# Tuning a minibinder, step by step

The target is an HTH deoR-type domain-containing protein from bacteria.

Target sequence: MASADTKRLSRLTAILTQLQTKRILTSTFLAEKFGVSIRTIYRDVKALEQAGVPVITEEGKGYSLMEGYKIPPVMFSESQANALILAEQLVLKNKDRSFINDYTEAIDKIKAVLRQSEKDKANLLADRTRFEQNINRERNSDYISQLQIALTNFLLVSIDYKNEQNKNTIRVIEPFALVSTTENWLLIAWCRLRKEFRYFRLDRITRMEISAEKFQPHKMTLQEYFDKYY

Starting minibinder: MQEVLDKLLELAEELANADNEEEIQKAVDKILQKVADVLEETGDIRGVKSILAIVALVVPPKNETISNIFYTFFRLVMMILDEMENN

The predicted pose of the binder on its target:
């Protein structure tokens, strides 16, 4: 995080603190107070609005806050919710019962404040993610976050994939599950070329593009998949 | 990252219990400095986002005025971190 970002975040918080005094503040006053241009203050006020602060702009007078507003507890983005689910799965694979119990209690409190749609996606991700023993190899790609989004939103994915014979192929796939093994992350997905479910090693994917196009969700649990096919 | 979580919890409690503008800005600046330091040392944007989400959720601001500042601040930090991750 750059020094300019920290300065801006500090300034945004200071502007909000000033507005909480229930007075009307002009862009000129704020620009002078913080040593920035009026255009910078316009951008800062917009950023506060985007964060959910109900700024009232009085033409010719300045800025104020809508009376009686409340900012709800942190609302998680889809990516943040996915990160929380992944972290829980990792903790549950490790090791100390008192730590697991304390962590589980804390994460249950966090899950309780998620919106229902985020809860449904979190439950889907938990159901569709399995960790196997993976201590000695972190054969990672940058694809996990994107695949979690595609999986939970049922988005088609196009991949360039190097098969077992090291031949590059292009596949359009319907993501279903992520499995962490000792050596690899594996994606279980319906392959439209092969018209069957297949395992794709993430370290063999050389390019990936997520489509805005959706696919019909596959109605089975990961356990039902394993029972049916292995 | 447990050490980072413990430190950020401590700093968030300072913000949550601030009595005036000076204490608010001091706590905010400490949190921002710690986040910047961790990102420079580790480069782990996702790990930092996860820690901040937990911290913001479990630390109770002492009153409504601080609550609005507290949650807005963490939202703004998350927005910047989201942009960094996507660039």
């Amino acid at each position: 995080m750059a020094s300019a970002d920290t300065k801006r975040l500090s300034r945004l918080t200071a502007i909000l603190t000033q507005l909480q005094t229930k007075r009307i503040l002009t862009s000129t006053f704020l620009a002078e107070k913080f040593g920035v241009s009026i255009r910078t203050i316009y951008r800062d006020v917009k950023a506060l609005e985007q964060a959910g602060v109900p700024v009232i702009t009085e033409e010719g007078k300045g800025y104020s806050l809508m009376e009686g507003y409340k900012i709800p507890p942190v609302m998680f983005s889809e990516s943040q919710a996915n990160a929380l689910i992944l972290a829980e799965q990792l903790v549950l694979k490790n090791k100390d019962r008192s730590f697991i119990n304390d962590y589980t209690e804390a994460i249950d409190k966090i899950k309780a404040v998620l919106r229902q749609s985020e809860k449904d996606k979190a439950n889907l991700l938990a159901d569709r993610t399995r960790f196997e023993q993976n201590i000695n190899r972190e054969r990672n790609s940058d694809y996990i976050s994107q695949l979690q989004i595609a999986l939970t939103n049922f988005l088609l994915v196009s991949i360039d994939y190097k098969n077992e014979q090291n031949k590059n192929t292009i596949r359009v796939i319907e993501p279903f599950a992520l499995v962490s093994t000792t050596e690899n992350w594996l994606l279980i997905a319906w392959c439209r070329l092969r018209k069957e479910f297949r395992y794709f090693r993430l370290d063999r994917i050389t390019r990936m593009e997520i489509s805005a196009e959706k696919f019909q969700p596959h109605k089975m649990t990961l356990q039902e998949y394993f029972d049916k096919y292995y | 990252m447990q050490e980072v979580l413990d430190k950020l919890l401590e700093l968030a409690e300072e913000l949550a219990n601030a009595d005036n503008e000076e204490e608010i800005q001091k706590a905010v600046d400490k949190i921002l400095q710690k986040v910047a330091d961790v990102l420079e040392e580790t480069g782990d944007i996702r790990g930092v986002k996860s820690i901040l989400a937990i911290v913001a959720l479990v630390v109770p601001p002492k009153n409504e005025t601080i609550s609005n500042i507290f949650y807005t601040f963490f939202r703004l930090v998350m927005m910047i971190l989201d942009e960094m991750e996507n660039n």

All structures and effects on binding here are computed rather than measured, and reflect how a structure prediction model judges the interface.

## 1. S67Y

Problem: Determine whether binding rises after S67Y.

Solution: Yes, predicted binding rises. The binder's Ser67, in helix 4, has no lasting contact with the target. Tyrosine reaches a target loop, resting against Lys70 and Ile71 and hydrogen bonding to the Ile71 backbone. That added reach seems to outweigh the contacts lost between binder Glu64 and target Lys70, and between binder Tyr71 and target Pro72. S67Y is kept.

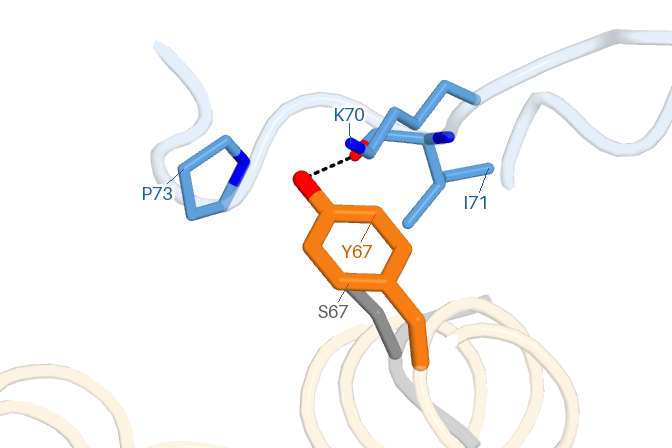
S67Y beside target Lys70, Ile71 and Pro73, with the old side chain gray, the new one orange and target residues blue. The close-ups each come from a single predicted structure, whose polar contacts are dashed; the discussion ignores those that don't recur across predictions.

## 2. L32F+M84D

Problem: True or false: L32F+M84D would outperform the best design so far.

Solution: False, it is predicted to underperform badly. In binder helix 2, Leu32 sits against target Thr6, Leu9 and Ser10; the bulkier phenylalanine trades Ser10 for Met1 and Asp5. In helix 4, replacing Met84 with aspartate removes a contact with target Met1 and puts a negative charge near target Asp5. Poor fit, repulsion or both could be responsible. Neither mutation is kept.

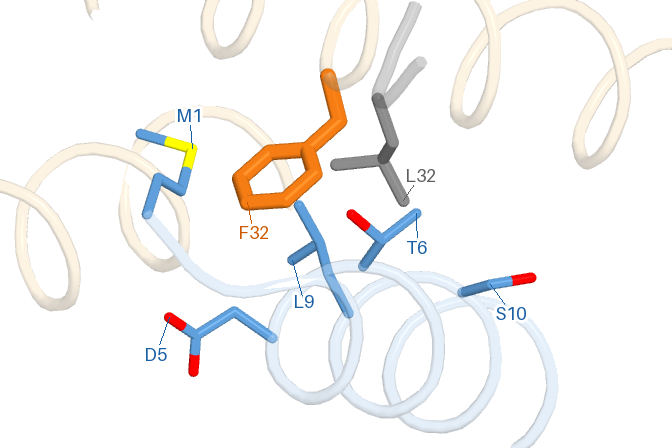
L32F with target Met1, Asp5, Thr6, Leu9 and Ser10.

## 3. F73K+R75F

Problem: Does the F73K+R75F variant bind more tightly than the best design so far?

Solution: No; predicted binding is far weaker. In binder helix 4, Phe73 only grazes target Thr13, while Arg75 hydrogen bonds to the target backbone at Ala51 and Pro72 and lies against Ile71 and Met75. A phenylalanine side chain cannot make those bonds. However, the variant cannot be placed reliably on the target, so its contacts are unknown and the cause is uncertain. Both mutations are dropped.

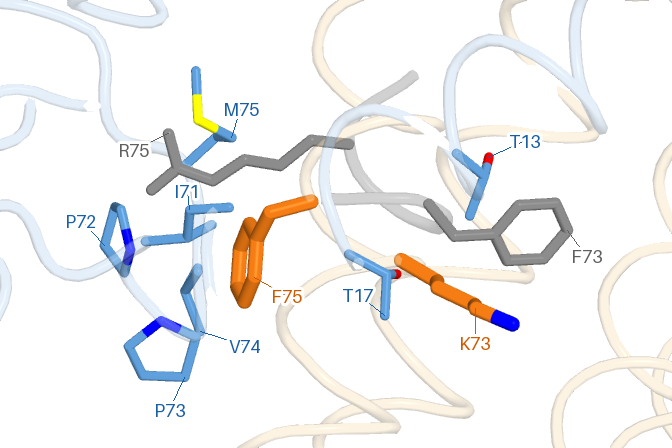
F73K+R75F with target Thr13, Thr17 and the stretch from Ile71 to Met75.

## 4. V35Y+L39E

Problem: In what direction, if any, would V35Y+L39E move binding?

Solution: Downward, according to the prediction. Val35 and Leu39 of binder helix 2 both touch target Met1, and so do their replacements. The new Glu39 also hydrogen bonds to that residue's backbone, and binder Leu81 gains a contact with it. These contacts do not explain the decline. The pair is discarded.

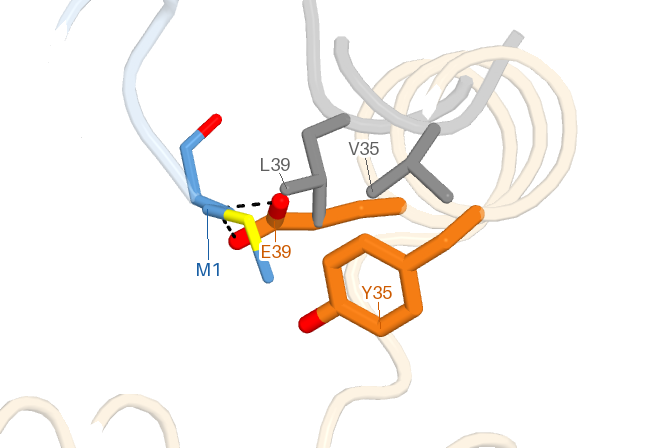
V35Y+L39E around target Met1.

## 5. L32Q+F73H

Problem: Determine whether binding rises after L32Q+F73H.

Solution: No, modelled binding falls. Binder Gln32 keeps leucine's contacts with target Thr6 and Leu9 and now hydrogen bonds to Ser10. Binder His73, like the phenylalanine before it, just brushes target Thr13. Both mutations make hydrophobic positions more polar, and the new bond may not repay the cost of taking polar groups out of water. Neither is carried forward.

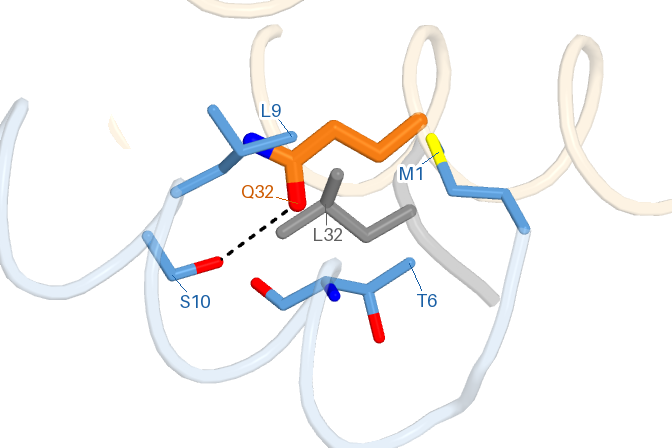
L32Q with target Met1, Thr6, Leu9 and Ser10.

## 6. A36K+T65S

Problem: True or false: A36K+T65S would outperform the best design so far.

Solution: True, it is predicted to bind better. Ala36 in binder helix 2 scarcely reaches target Met1 and Thr6, whereas the longer lysine lies against Thr6 and hydrogen bonds to Ser3. In a binder loop, Ser65 keeps threonine's backbone hydrogen bond to target Gln20. Elsewhere, binder Leu81 meets target Met1, and binder Arg75 loses its bond to target Ala51. The lysine's new contacts offer an explanation, though neither mutation is tested alone. Both are kept.

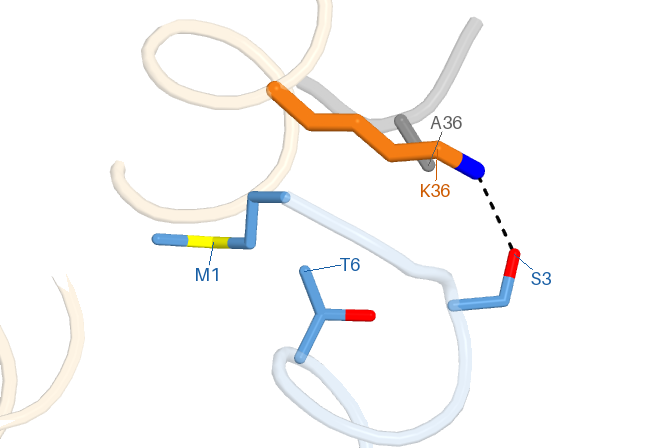
A36K with target Met1, Ser3 and Thr6.

## 7. S65H+R75M

Problem: Does the S65H+R75M variant hold the target more tightly than the best design so far?

Solution: No; computed binding is weaker. Binder His65 preserves the backbone bond to target Gln20. At binder position 75, arginine touches target Ala51 and Ile71 and hydrogen bonds to the Pro72 backbone, while methionine only touches target Ala51 and Met75. Binder Leu39 also leaves target Met1. As in step 3, losing a hydrogen bond donor may matter, but a second mutation clouds the cause. The pair is dropped.

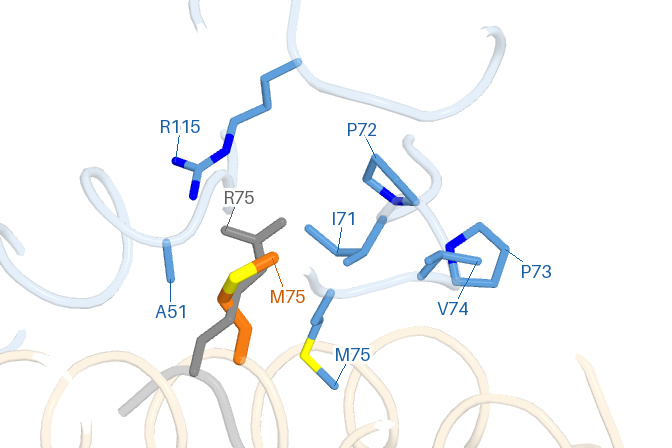
R75M with target Ala51, Arg115 and the stretch from Ile71 to Met75.

## 8. I69T

Problem: Which way, if at all, would I69T move binding?

Solution: Predicted binding moves downward. Ile69 in binder helix 4 nestles against Leu16, Thr17 and Gln20 on a target helix. The smaller, more polar threonine exchanges that packing for a hydrogen bond to Gln20. Bonds from binder Gln25 to the target Ser10 backbone, and from the binder Ser65 backbone to target Gln20, also disappear. Hydrophobic coverage seems worth more here than the new bond. Ile69 stays.

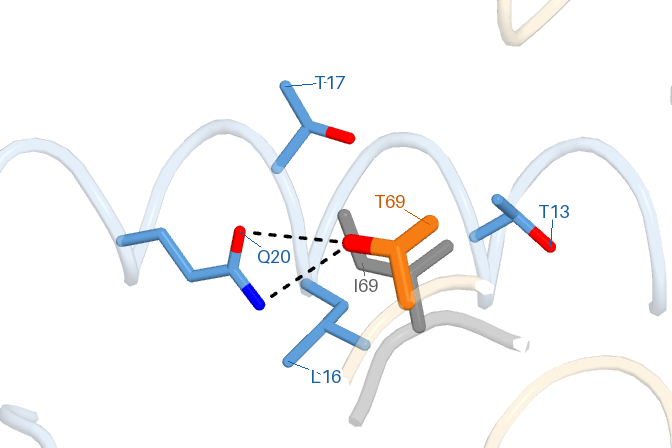
I69T with target Thr13, Leu16, Thr17 and Gln20.

## 9. K36T+L76I

Problem: Determine whether binding rises after K36T+L76I.

Solution: No, it is predicted to fall sharply. Threonine at binder position 36 touches target Met1 but gives up lysine's hold on Ser3 and Thr6. In helix 4, Ile76 retains leucine's contacts with target Leu12 and Ala51 and adds Leu9. Next door, binder Arg75 leaves target Ile71 and switches its hydrogen bond from Pro72 to Ala51, while binder Ile80 leaves target Asp5. The shorter reach at 36 or isoleucine's different branching could each contribute. Neither mutation is kept.

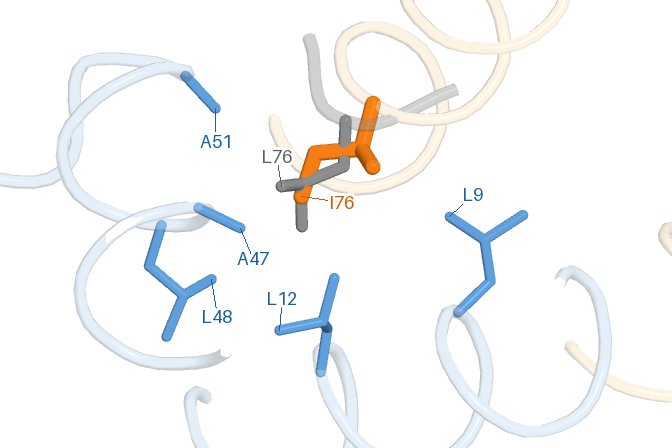
L76I with target Leu9, Leu12, Ala47, Leu48 and Ala51.

## 10. V58K+I80L

Problem: True or false: V58K+I80L would outperform the best design so far.

Solution: True, it is expected to bind better. Position 58, in binder helix 3, makes no persistent target contact with either side chain. In helix 4, Leu80 keeps isoleucine's contacts with target Asp5 and Leu9 and adds Met1, which binder Leu81 releases. Binder Arg75 regains its bond to the target Ala51 backbone. Leucine's shape may suit this patch better, though an indirect effect of Lys58 remains possible. Both are carried forward.

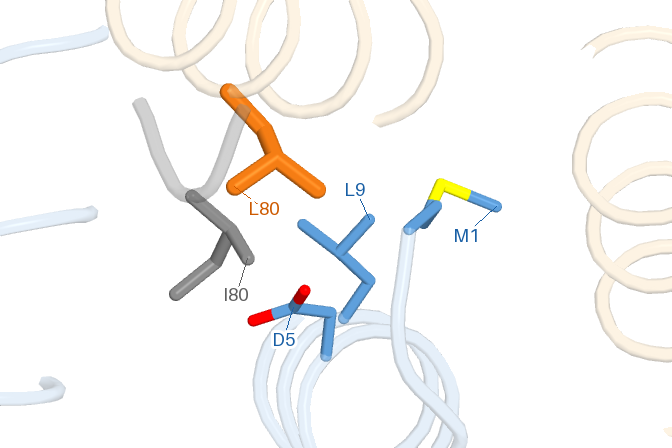
I80L with target Met1, Asp5 and Leu9.

## 11. I24R+V28K

Problem: Does the I24R+V28K variant bind more tightly than the best design so far?

Solution: No; modelled binding is much weaker. In binder helix 2, Arg24 loses isoleucine's faint contact with target Thr13 and Thr17, and Lys28 replaces valine's packing against Thr13 with a hydrogen bond. Binder Glu21 lets go of target Thr17 and Gln18, and binder Gln25 of target Ala14. Despite contacts gained elsewhere, the long, charged side chains may unsettle the fit between these helices. Both are discarded.

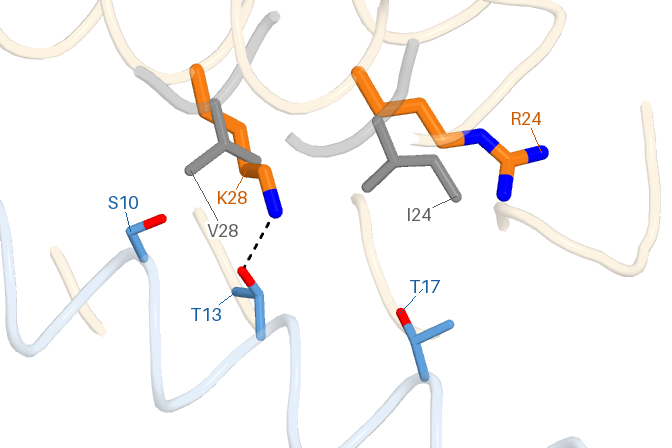
I24R+V28K with target Ser10, Thr13 and Thr17.

## 12. Q25K+K49M

Problem: In what direction, if any, would Q25K+K49M move binding?

Solution: Steeply downward, in the prediction. Gln25 of binder helix 2 hydrogen bonds to target Ser10 and rests on Ala14, while Lys49 of helix 3 only skims target Ser77. Lysine at 25 brings a charge and cannot accept a hydrogen bond as glutamine can. That may matter, but no trustworthy arrangement of the complex emerges to show it. Neither mutation is kept.

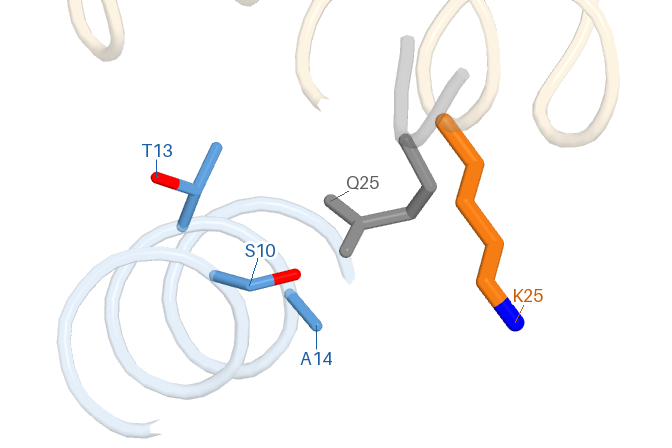
Q25K with target Ser10, Thr13 and Ala14, with the variant overlaid on the earlier design's pose.

## 13. D29V+D82M

Problem: Determine whether binding rises after D29V+D82M.

Solution: No, predicted binding stays about flat. In binder helix 4, Met82 removes a negative charge near target Glu118 and touches Ser77, while binder Met78 picks up target Met75. In helix 2, Val29 forfeits aspartate's hydrogen bond to target Ser10. Binder Gln25 and Leu32 also lose their links to that serine, and binder Lys36 slips off target Thr6. Gains and losses may cancel. The best design so far is unchanged.

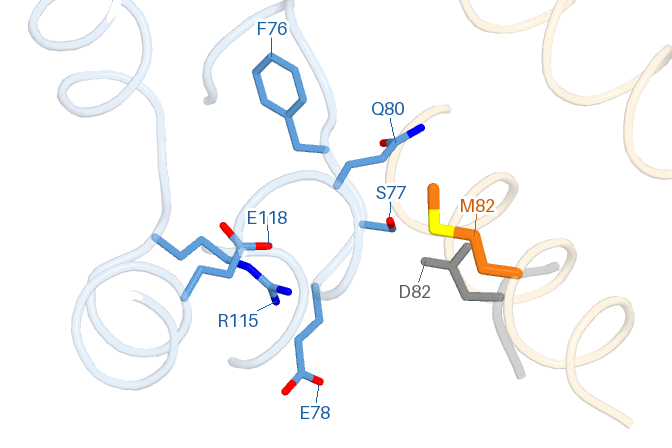
D82M with target Phe76, Ser77, Glu78, Gln80, Arg115 and Glu118.

## 14. S65T+Y67G

Problem: True or false: S65T+Y67G would outperform the best design so far.

Solution: False, it is predicted to underperform. Binder Gly67 loses tyrosine's contact with target Lys70 and its bond to the Ile71 backbone. Binder Thr65 touches target Gln20 without the earlier backbone bond. Binder Glu64 and Tyr71 recover the contacts lost in step 1, and binder Arg75 now rests on target Pro72 without bonding to it. The result fits the benefit of tyrosine seen earlier, though S65T may contribute. Both mutations are dropped.

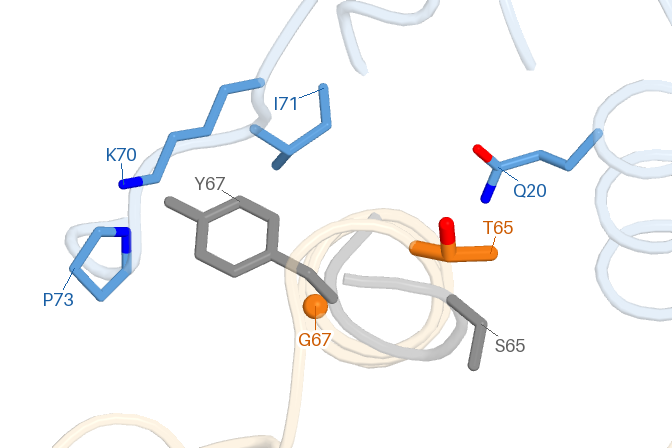
S65T+Y67G with target Gln20, Lys70, Ile71 and Pro73.

## 15. I69E

Problem: Does the I69E variant grip the target more tightly than the best design so far?

Solution: No; binding is expected to weaken. Glutamate keeps isoleucine's contacts with target Leu16 and Thr17 and adds a hydrogen bond to Thr17, but loses Gln20. Binder Ser65 again loses its bond to that glutamine, and binder Asn68 no longer leans on target Ile71. Together with step 8, this suggests that the site prefers a hydrophobic side chain even when a polar one finds a partner. Ile69 stays.

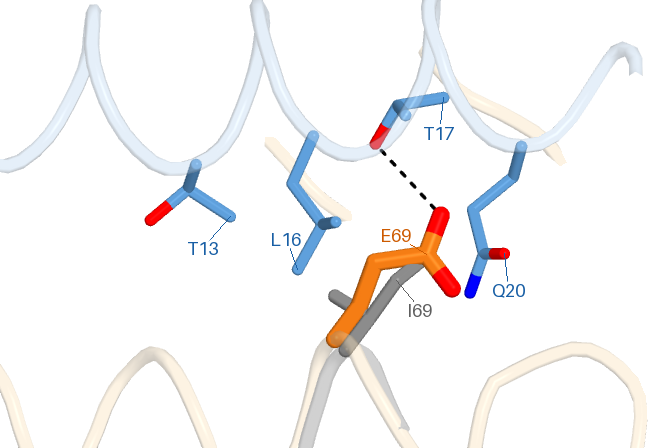
I69E with target Thr13, Leu16, Thr17 and Gln20.

## 16. K30R

Problem: Which way, if at all, would K30R move binding?

Solution: Neither way; predicted binding essentially stays put. At position 30 of binder helix 2, neither lysine nor arginine engages the target consistently. The charge is also the same, so the interface probably feels little difference. The mutation is not kept.

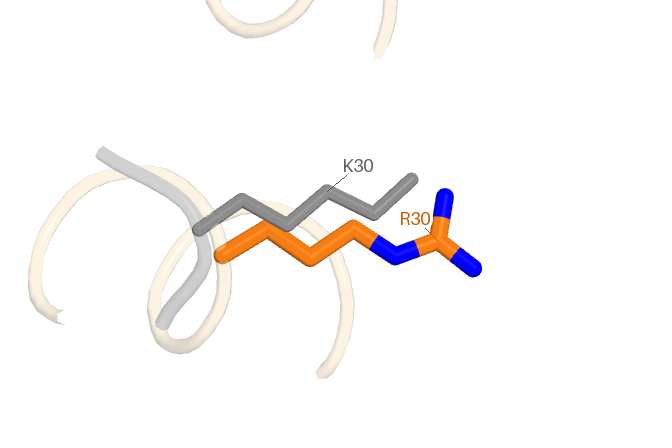
K30R, with no target residue near enough to be drawn.

## What this target wants from a binder

The best design overall comes from step 10 and carries A36K+V58K+T65S+S67Y+I80L. It is predicted to bind far better than the starting design, and its interface is modelled with confidence.

Final minibinder: MQEVLDKLLELAEELANADNEEEIQKAVDKILQKVKDVLEETGDIRGVKSILAIVALKVPPKNESIYNIFYTFFRLVMMLLDEMENN

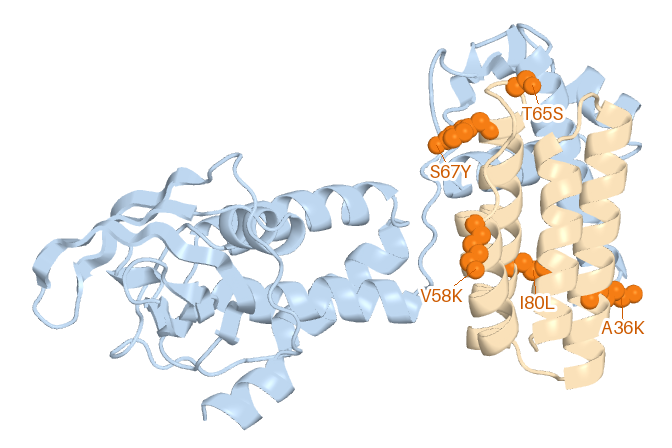
The final complex, with the target pale blue, the binder pale orange and side chains that differ from the start as orange spheres.

The predictions favor an interface carried by binder helices 2 and 4. The clearest lessons come from single mutations in helix 4: tyrosine at 67 to reach the target loop at Lys70 and Ile71, and hydrophobic isoleucine at 69 to cover target Leu16, Thr17 and Gln20.

Paired mutations give less certain support to arginine at 75, which donates hydrogen bonds to the target backbone, and to leucines at 76 and 80, which meet target Leu12 and Leu9 respectively. Binder Asn68, Tyr71, Thr72 and Met79 also line the interface, but no alternatives are tested.

Along helix 2, the favored design offers target Ser10 hydrogen bonding partners in binder Gln25 and Asp29. It keeps aliphatic side chains at 28, 32, 35 and 39, with a long lysine at 36 reaching target Thr6.

The predictions argue against trading hydrophobic packing for a polar side chain's hydrogen bond, most clearly at 69 and more tentatively at 28 and 32. They also suggest avoiding an aromatic ring at 32, a nonpolar residue at 75, and an acid at 84 beside target Asp5, although each of these appears only alongside another mutation.